Mutations in a minibinder against a Rhabditida DB domain

An arginine projects from an otherwise largely nonpolar helix face on the target, a DB domain-containing protein from Rhabditida. The 77-residue binder lays its third helix across this face, while its first two helices meet a neighbouring helical patch. All structures and binding effects are computed from modelled interfaces, not measured.

Target sequence: MIFFILSALVFTSYAQNEIDFDNPGNCGTAGSNWKPCIERKIADQVFGSCCERFVPPECRGLCIYETNAIEARVVLMHTIQPSRCRLYKYLPAVVHCAAQTHDNTECCRANGIAQLGEQCLQMCQPQANPRRFWGVKSLRKDMVVCLAKWDQIMQCHQSGLRARKVPRPTA

Starting binder sequence: NDDDDKEFQRLLTKLQKAMKKIVFKDDGGEKEVKEFKKLIDEIMKILAKNSGMSFEDAIEKILRAIFKAQLRFLKNQ

Computed backbone of the complex, before any changes:
């Protein structure tokens, strides 16, 4: 606690000219209509790096923020066949990587995901540990309907991404 | 078994219609979501009865059918 207070005071003094890119206000918010802050190519690299740790190779084609309605369904079908991803088993790990620790429930509610069933908001939320969370068990039957709006869930996860802070070198 | 095949196709058609209303209509229906869930249960029972199909294989078959129907609808708009 004391260290946070001292860091905040010192941080304010030194960080007058630093810009925090976590949420610039013109993207990733309800006011911006959930416009992504991070472009697709960079977002996909971050998503894919996580998937290399937690998702088997046959499922990794799904580890992109595909928001086009037709292309998202093409990717989903191709992941099942011919790639033979056991989607029921690994989808939770894919969602974990898509979320990148951000809770995107607000975006998902705004896009009508809860109308599919409140349980679908689980796909908009990160888990503490992808290796032990509900994804280890399998896709539940009541989650099947949620995949019908996979493209909108991915849009919300991309909109939740933020740029990392880069410390400024001191002169 | 011709009767079971006809019943499977009838249920699949209903599932696809419910999915269309849920996903592509503004009024999104709690009733349609409940019907969708019931249809999933019924289809999985038929697949298990007729083919001995596992839960996992039935889910994959259902998912492929759903996405194929959605693609067909989207491409024909």
């Amino acid at each position: 606690m004391i260290f946070f207070i001292l860091s905040a005071l010192v941080f304010t003094s030194y960080a007058q000219n630093e810009i925090d890119f976590d949420n610039p206000g013109n993207c990733g918010t309800a006011g911006s209509n959930w416009k992504p802050c991070i472009e697709r190519k960079i977002a996909d690299q971050v998503f894919g790096s996580c998937c290399e740790r937690f998702v088997p190779p046959e499922c990794r084609g799904l580890c992109i923020y595909e928001t086009n309605a037709i292309e998202a369904r093409v990717v989903l079908m191709h992941t099942i066949q011919p790639s033979r991803c056991r989607l029921y088993k690994y989808l939770p790990a894919v969602v974990h990587c898509a979320a990148q620790t951000h809770d995107n429930t607000e975006c998902c509610r705004a896009n009508g995901i809860a109308q599919l069933g409140e349980q679908c908001l689980q796909m908009c939320q990160p888990q503490a540990n992808p290796r032990r969370f509900w994804g280890v068990k399998s896709l539940r039957k009541d989650m099947v309907v949620c995949l019908a709006k996979w493209d909108q869930i991915m849009q919300c996860h991309q909109s939740g991404l933020r740029a990392r802070k880069v410390p400024r070198p001191t002169a | 078994n011709d009767d079971d095949d006809k019943e499977f196709q009838r249920l699949l058609t209903k599932l696809q219609k419910a999915m269309k209303k849920i996903v592509f209509k503004d009024d999104g229906g709690e009733k349609e979501v409940k019907e969708f869930k019931k249809l999933i249960d019924e289809i999985m029972k038929i697949l298990a009865k007729n083919s001995g199909m596992s839960f996992e294989d039935a889910i994959e078959k259902i998912l492929r059918a759903i996405f194929k129907a959605q693609l067909r609808f989207l491409k024909n708009q």

The arginine is target Arg73, and the neighbouring patch runs from target Lys141 to Ala148. Each step mutates the binder and is compared with the parent, the best design up to that point.

Step 1. As a result of E60Q/F67I, both in helix 3, predicted affinity rises. Binder Glu60 only rests against target Ile80, whereas Gln60 hydrogen-bonds to the backbone of target Cys85 and Leu87 and packs against Arg86 and Tyr88. Unlike a carboxylate, its amide can donate hydrogen bonds, which may suit this loop. Ile67 keeps the phenylalanine's contacts with target Leu76 and Met77, trading Ile80 and Leu147 for Arg73. The credit cannot be divided, and both mutations enter the parent.

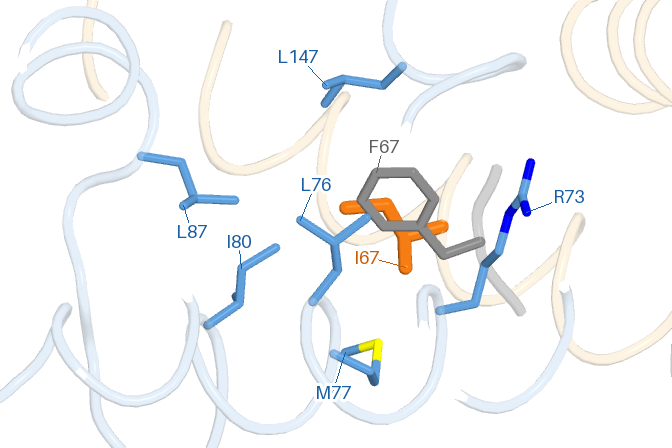
F67I beside target Arg73, Leu76 and Met77, with the old side chain gray, the new one orange and target residues blue. Here and below, any dashes link polar atoms that lie close in one sampled model; the text counts only contacts that most of the models share.

Step 2. The binder carrying R64Y/L71H is predicted to underperform the parent. In helix 3, Tyr64 covers target Met77, Ile80 and Gln81 as arginine does, but lacks the hydrogen bond to Gln81. His71 shifts from target Ile70 to Met77, putting a polar ring beside Val74. Either change could be costly.

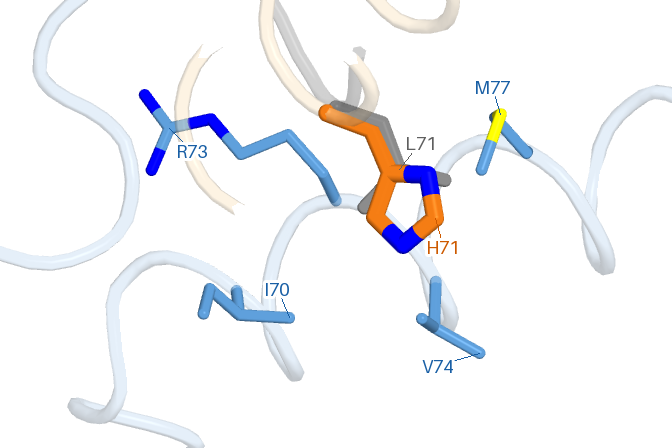
L71H with target Ile70, Arg73, Val74 and Met77.

Step 3. For F55V/L63N, modelled binding falls far below the parent's. No reliable placement emerges, so the new contacts are unknown. In the parent's helix 3, Phe55 lies against target Lys141, and Leu63 sits among target Leu87, Leu139, Val144 and Leu147. An amide probably fits poorly in that nonpolar pocket.

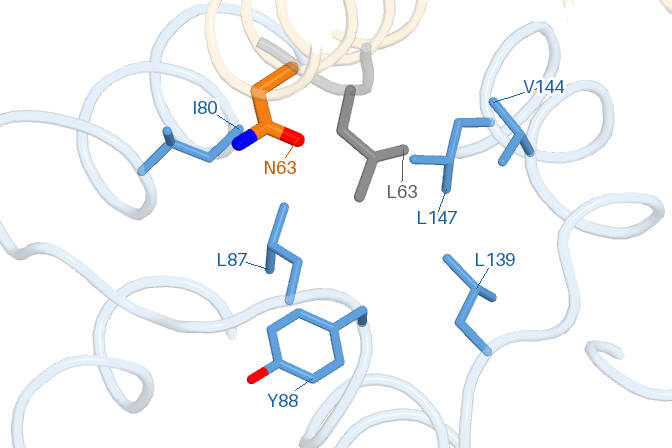
L63N laid onto the parent's pose, with target Leu87, Leu139, Val144 and Leu147.

Step 4. Introducing I22H/L71I sharply decreases predicted affinity. In helix 1, His22 presses on target Leu116, which isoleucine only grazes. Ile71 exchanges target Ile70 for Met77, and binder Ile59 and Gln60 stop packing against target Tyr88. Branching near the backbone may unsettle helix 3, but the contacts do not readily explain so large a drop.

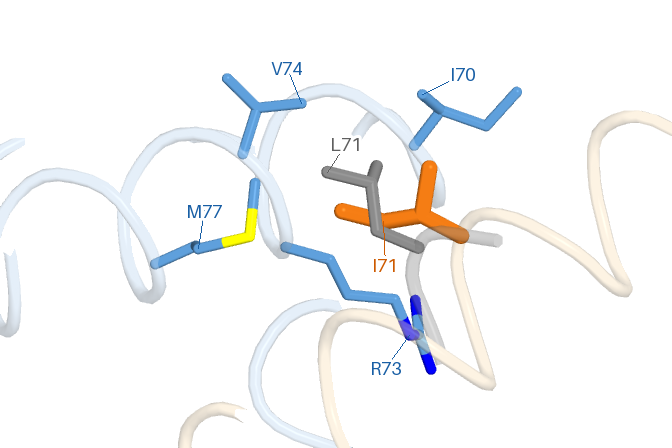
L71I with target Ile70, Arg73, Val74 and Met77.

Step 5. As a result of E56L/L63Y, much predicted affinity is lost. The model cannot place this variant with confidence. The parent's Glu56, in helix 3, leans on target Tyr88. Tyrosine at binder position 63 may be too bulky and polar for the pocket that leucine fills.

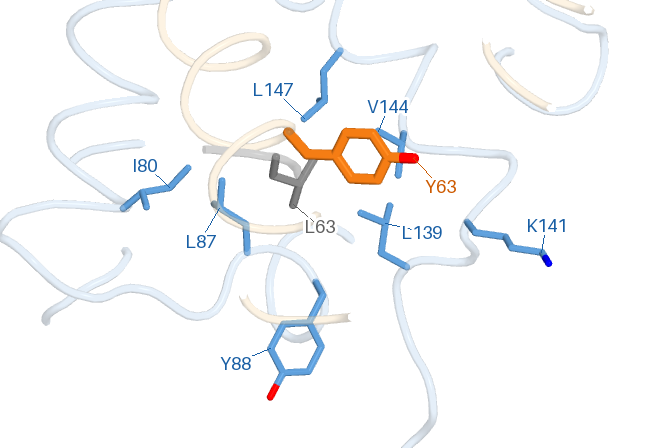
L63Y laid onto the parent's pose, near target Leu87, Leu139, Val144 and Leu147.

Step 6. The binder carrying L63I/L71Y is expected to bind far more weakly than the parent. Ile63 keeps target Val144 and Leu147 but swaps Leu87 and Leu139 for Ile80, suggesting that shape matters here as well as hydrophobicity. Tyr71 reaches target Met77 but leaves Arg73.

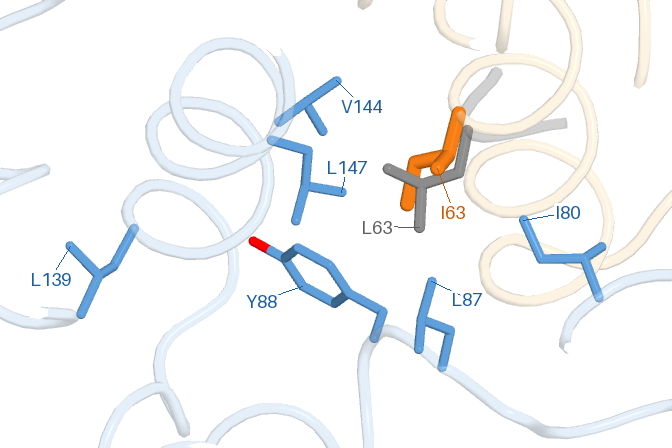
L63I with target Ile80, Leu87, Leu139, Val144 and Leu147.

Step 7. For F55Y/I66S, predicted binding is far poorer than the parent's. The complex is too uncertain to interpret. Tyr55 adds a hydroxyl to the ring that meets target Lys141. The parent's Ile66 only brushes target Val144, so serine there might instead disturb the binder's own packing around helix 3.

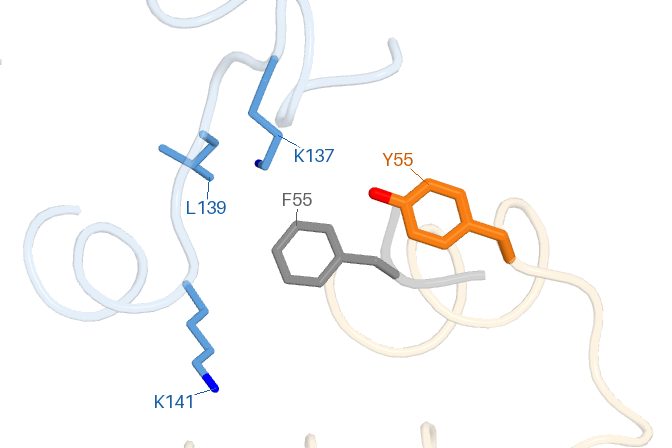
F55Y laid onto the parent's pose, with target Lys137, Leu139 and Lys141.

Step 8. Introducing R64Y/L71R lowers predicted affinity. Tyr64 again lacks the hydrogen bond to target Gln81. Arg71 moves from target Ile70 to Met77 and brings a positive charge alongside Arg73. Since step 2 shares R64Y and also loses ground, that mutation may contribute, though it is not tested alone.

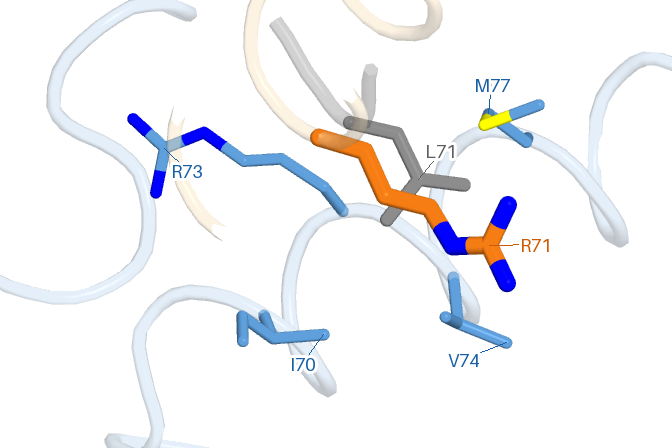
L71R with target Ile70, Arg73, Val74 and Met77.

Step 9. As a result of R64S/K68G, predicted affinity declines. Ser64 scarcely reaches target Met77 and Ile80 and makes no bond to Gln81. Binder position 68 is marginal to the interface before and after, although glycine may loosen helix 3. Both replacements tried for Arg64 forfeit its hydrogen bond, a plausible common cost.

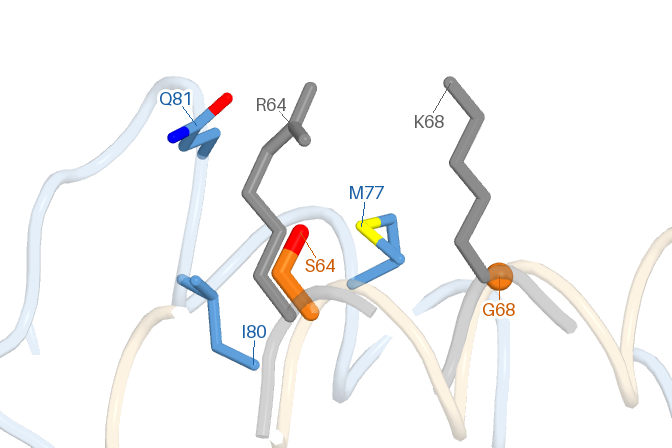
R64S/K68G with target Met77, Ile80 and Gln81.

Step 10. The binder carrying E56R/L63V falls well short of the parent in modelled binding. Arg56 still rests on target Tyr88 despite the reversed charge. Val63, like Ile63, gives up target Leu87 and Leu139 for Ile80, again suggesting that a β-branched residue fills the pocket less well.

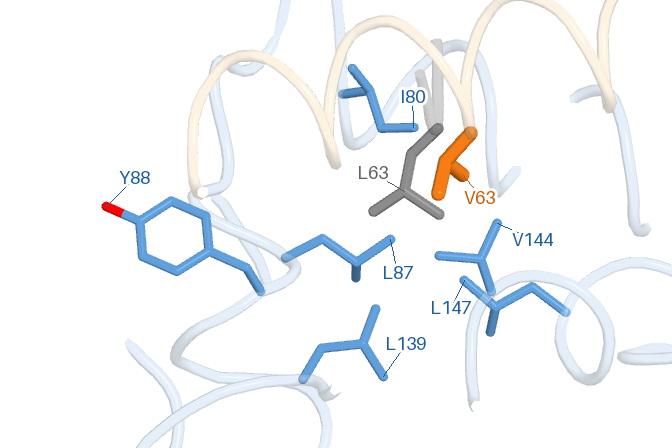
L63V with target Ile80, Leu87, Leu139, Val144 and Leu147.

Step 11. For I67L/L74I, predicted binding is weaker than the parent's. Leu67 touches the same target residues as isoleucine. Near the end of helix 3, Ile74 abandons target Ala69 and Arg73 for Ile70. Binder Gln70 loses its hydrogen bond to Arg73, and Leu63 slips from target Leu139 and Val144, so these isomer swaps may shift the helix.

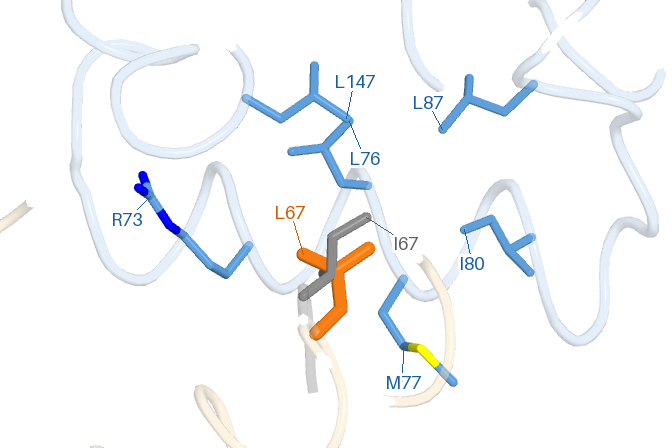
I67L with target Arg73, Leu76 and Met77.

Step 12. Introducing I22R/E56Q greatly reduces predicted affinity. No dependable binding mode is found. The parent's Ile22 skims target Leu116, Val145 and Ala148, a nonpolar setting that may disfavor a charge, while Gln56 neutralizes the residue beside target Tyr88. These modest contacts leave the size of the loss unexplained.

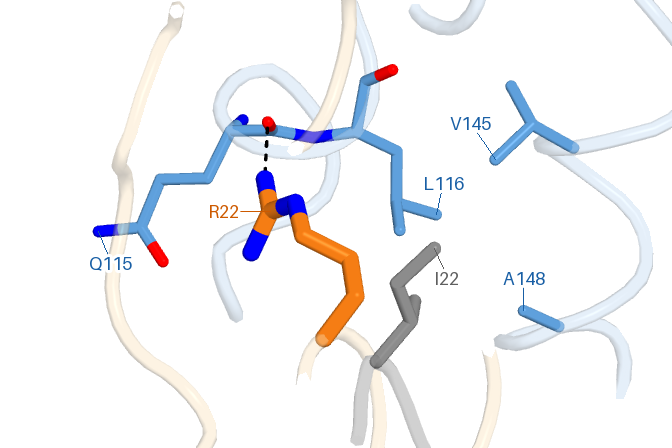
I22R with target Gln115, Leu116, Val145 and Ala148.

Step 13. As a result of I67V/L74R, predicted affinity drops steeply. The smaller Val67 keeps target Leu76 and Met77 but exchanges Arg73 for Ile80. Binder Arg74 places its charge close to target Arg73, which is probably repulsive, and the hydrogen bond from binder Gln70 to Arg73 disappears.

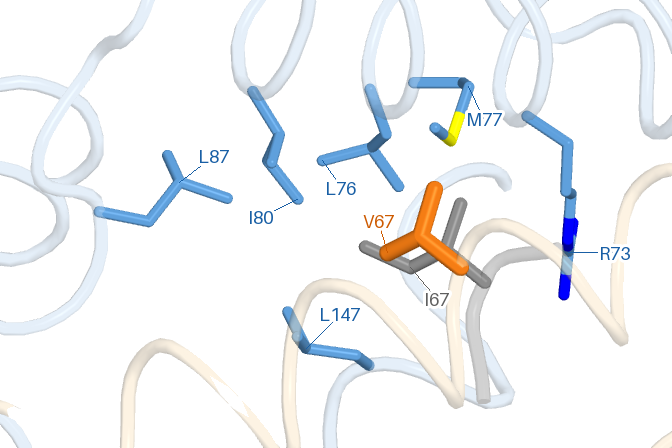
I67V with target Arg73, Leu76, Met77 and Ile80.

Step 14. The binder carrying V33M/L74M is predicted to trail the parent by a wide margin. Met33, in helix 2, adds target Val145 to the existing Leu116 contact, and Met74 adds target Ile70. Binder Leu63 loses target Leu87, and binder Lys75 loses Ile70. The contacts offer no clear explanation, although flexible methionines can cost more to immobilize.

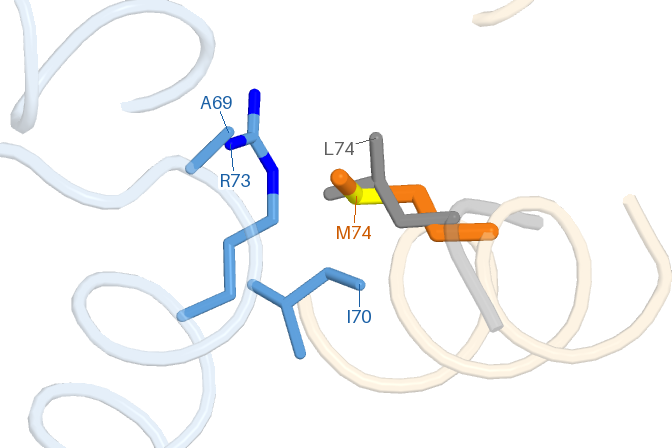
L74M with target Ala69, Ile70 and Arg73.

Step 15. For Q16G/K37N, predicted binding is stronger than the parent's. Position 16, in helix 1, has no lasting target contact with either residue. In helix 2, Lys37 grazes target Leu116, Gln119, Asp142 and Val145, whereas Asn37 grazes only Val145. Binder Val33, Gln70 and Leu71 gain packing against target Val145, Arg73 and Met77, respectively. The benefit may be indirect, through a better seating of the helices, and both mutations are carried forward.

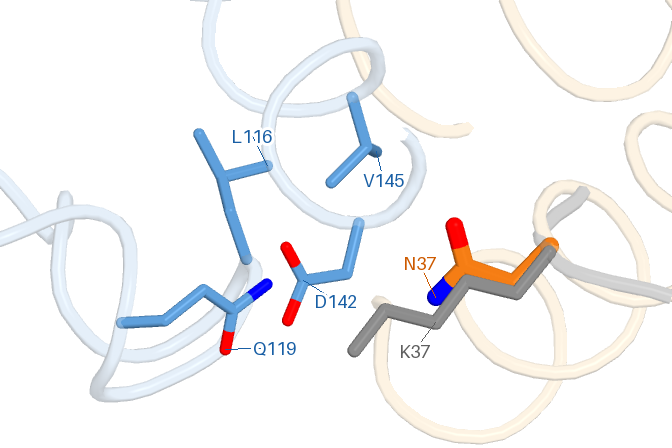
K37N with target Leu116, Gln119, Asp142 and Val145.

Step 16. Introducing F36V/L71Y decreases predicted affinity relative to the new parent. In helix 2, Phe36 spans target Val144 and Val145, but the smaller valine reaches only Val145. Tyr71 adds target Ile70 to leucine's contacts, yet binder Arg64 loses target Met77 and binder Val23 loses target Ala148. Thinner nonpolar packing may account for the decline.

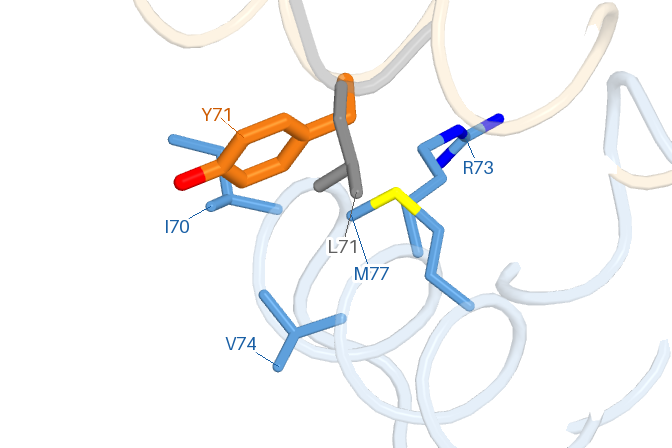
L71Y with target Ile70, Arg73, Val74 and Met77.

Step 17. As a result of L63I/L71Y, the pair from step 6, the present parent loses predicted affinity. Ile63 retains only target Leu147, giving up Leu87, Tyr88, Leu139 and Val144. Tyr71 again adds target Ile70, which apparently does not offset the poorly filled pocket.

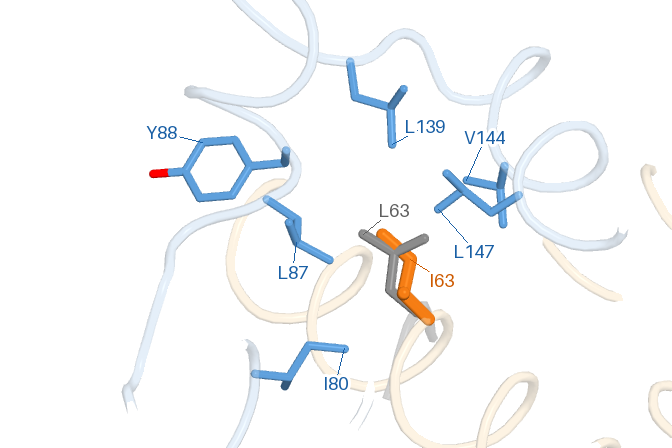
L63I with target Leu87, Tyr88, Leu139, Val144 and Leu147.

The best design overall comes from step 15 and carries Q16G/K37N/E60Q/F67I. It is predicted to bind better than the starting design, with a confidently modelled interface.

Final binder sequence: NDDDDKEFQRLLTKLGKAMKKIVFKDDGGEKEVKEFNKLIDEIMKILAKNSGMSFEDAIQKILRAIIKAQLRFLKNQ

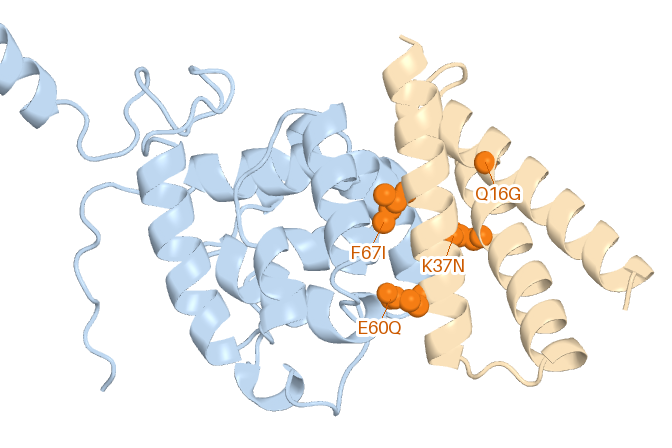
The final complex, with the target pale blue, the binder pale orange and side chains that differ from the start as orange spheres.

The predictions favor a binder whose third helix combines closely fitted aliphatic residues with a few hydrogen-bonding ones, although paired mutations leave each position's share uncertain. The clearest preference is for leucine at binder position 63, in the pocket lined by target Leu87, Leu139, Val144 and Leu147. Binder Ile67, Leu71 and Leu74 cover the face around target Arg73 and Met77. Among polar residues, binder Gln60 bonds to the backbone of the target's Cys85–Tyr88 loop, Arg64 to target Gln81 and Gln70 to target Arg73. On the adjoining patch, the favored design keeps Phe36 over target Val144 and Val145, Met19 and Val23 against target Ala148, and both Phe55 and a salt-bridging Asp41 at target Lys141.

The predictions argue against polar, aromatic or β-branched residues at binder position 63, replacing Leu71 or Leu74, removing Arg64, and adding positive charge beside target Arg73. Nor do they consistently reward longer side chains that reach more of the target.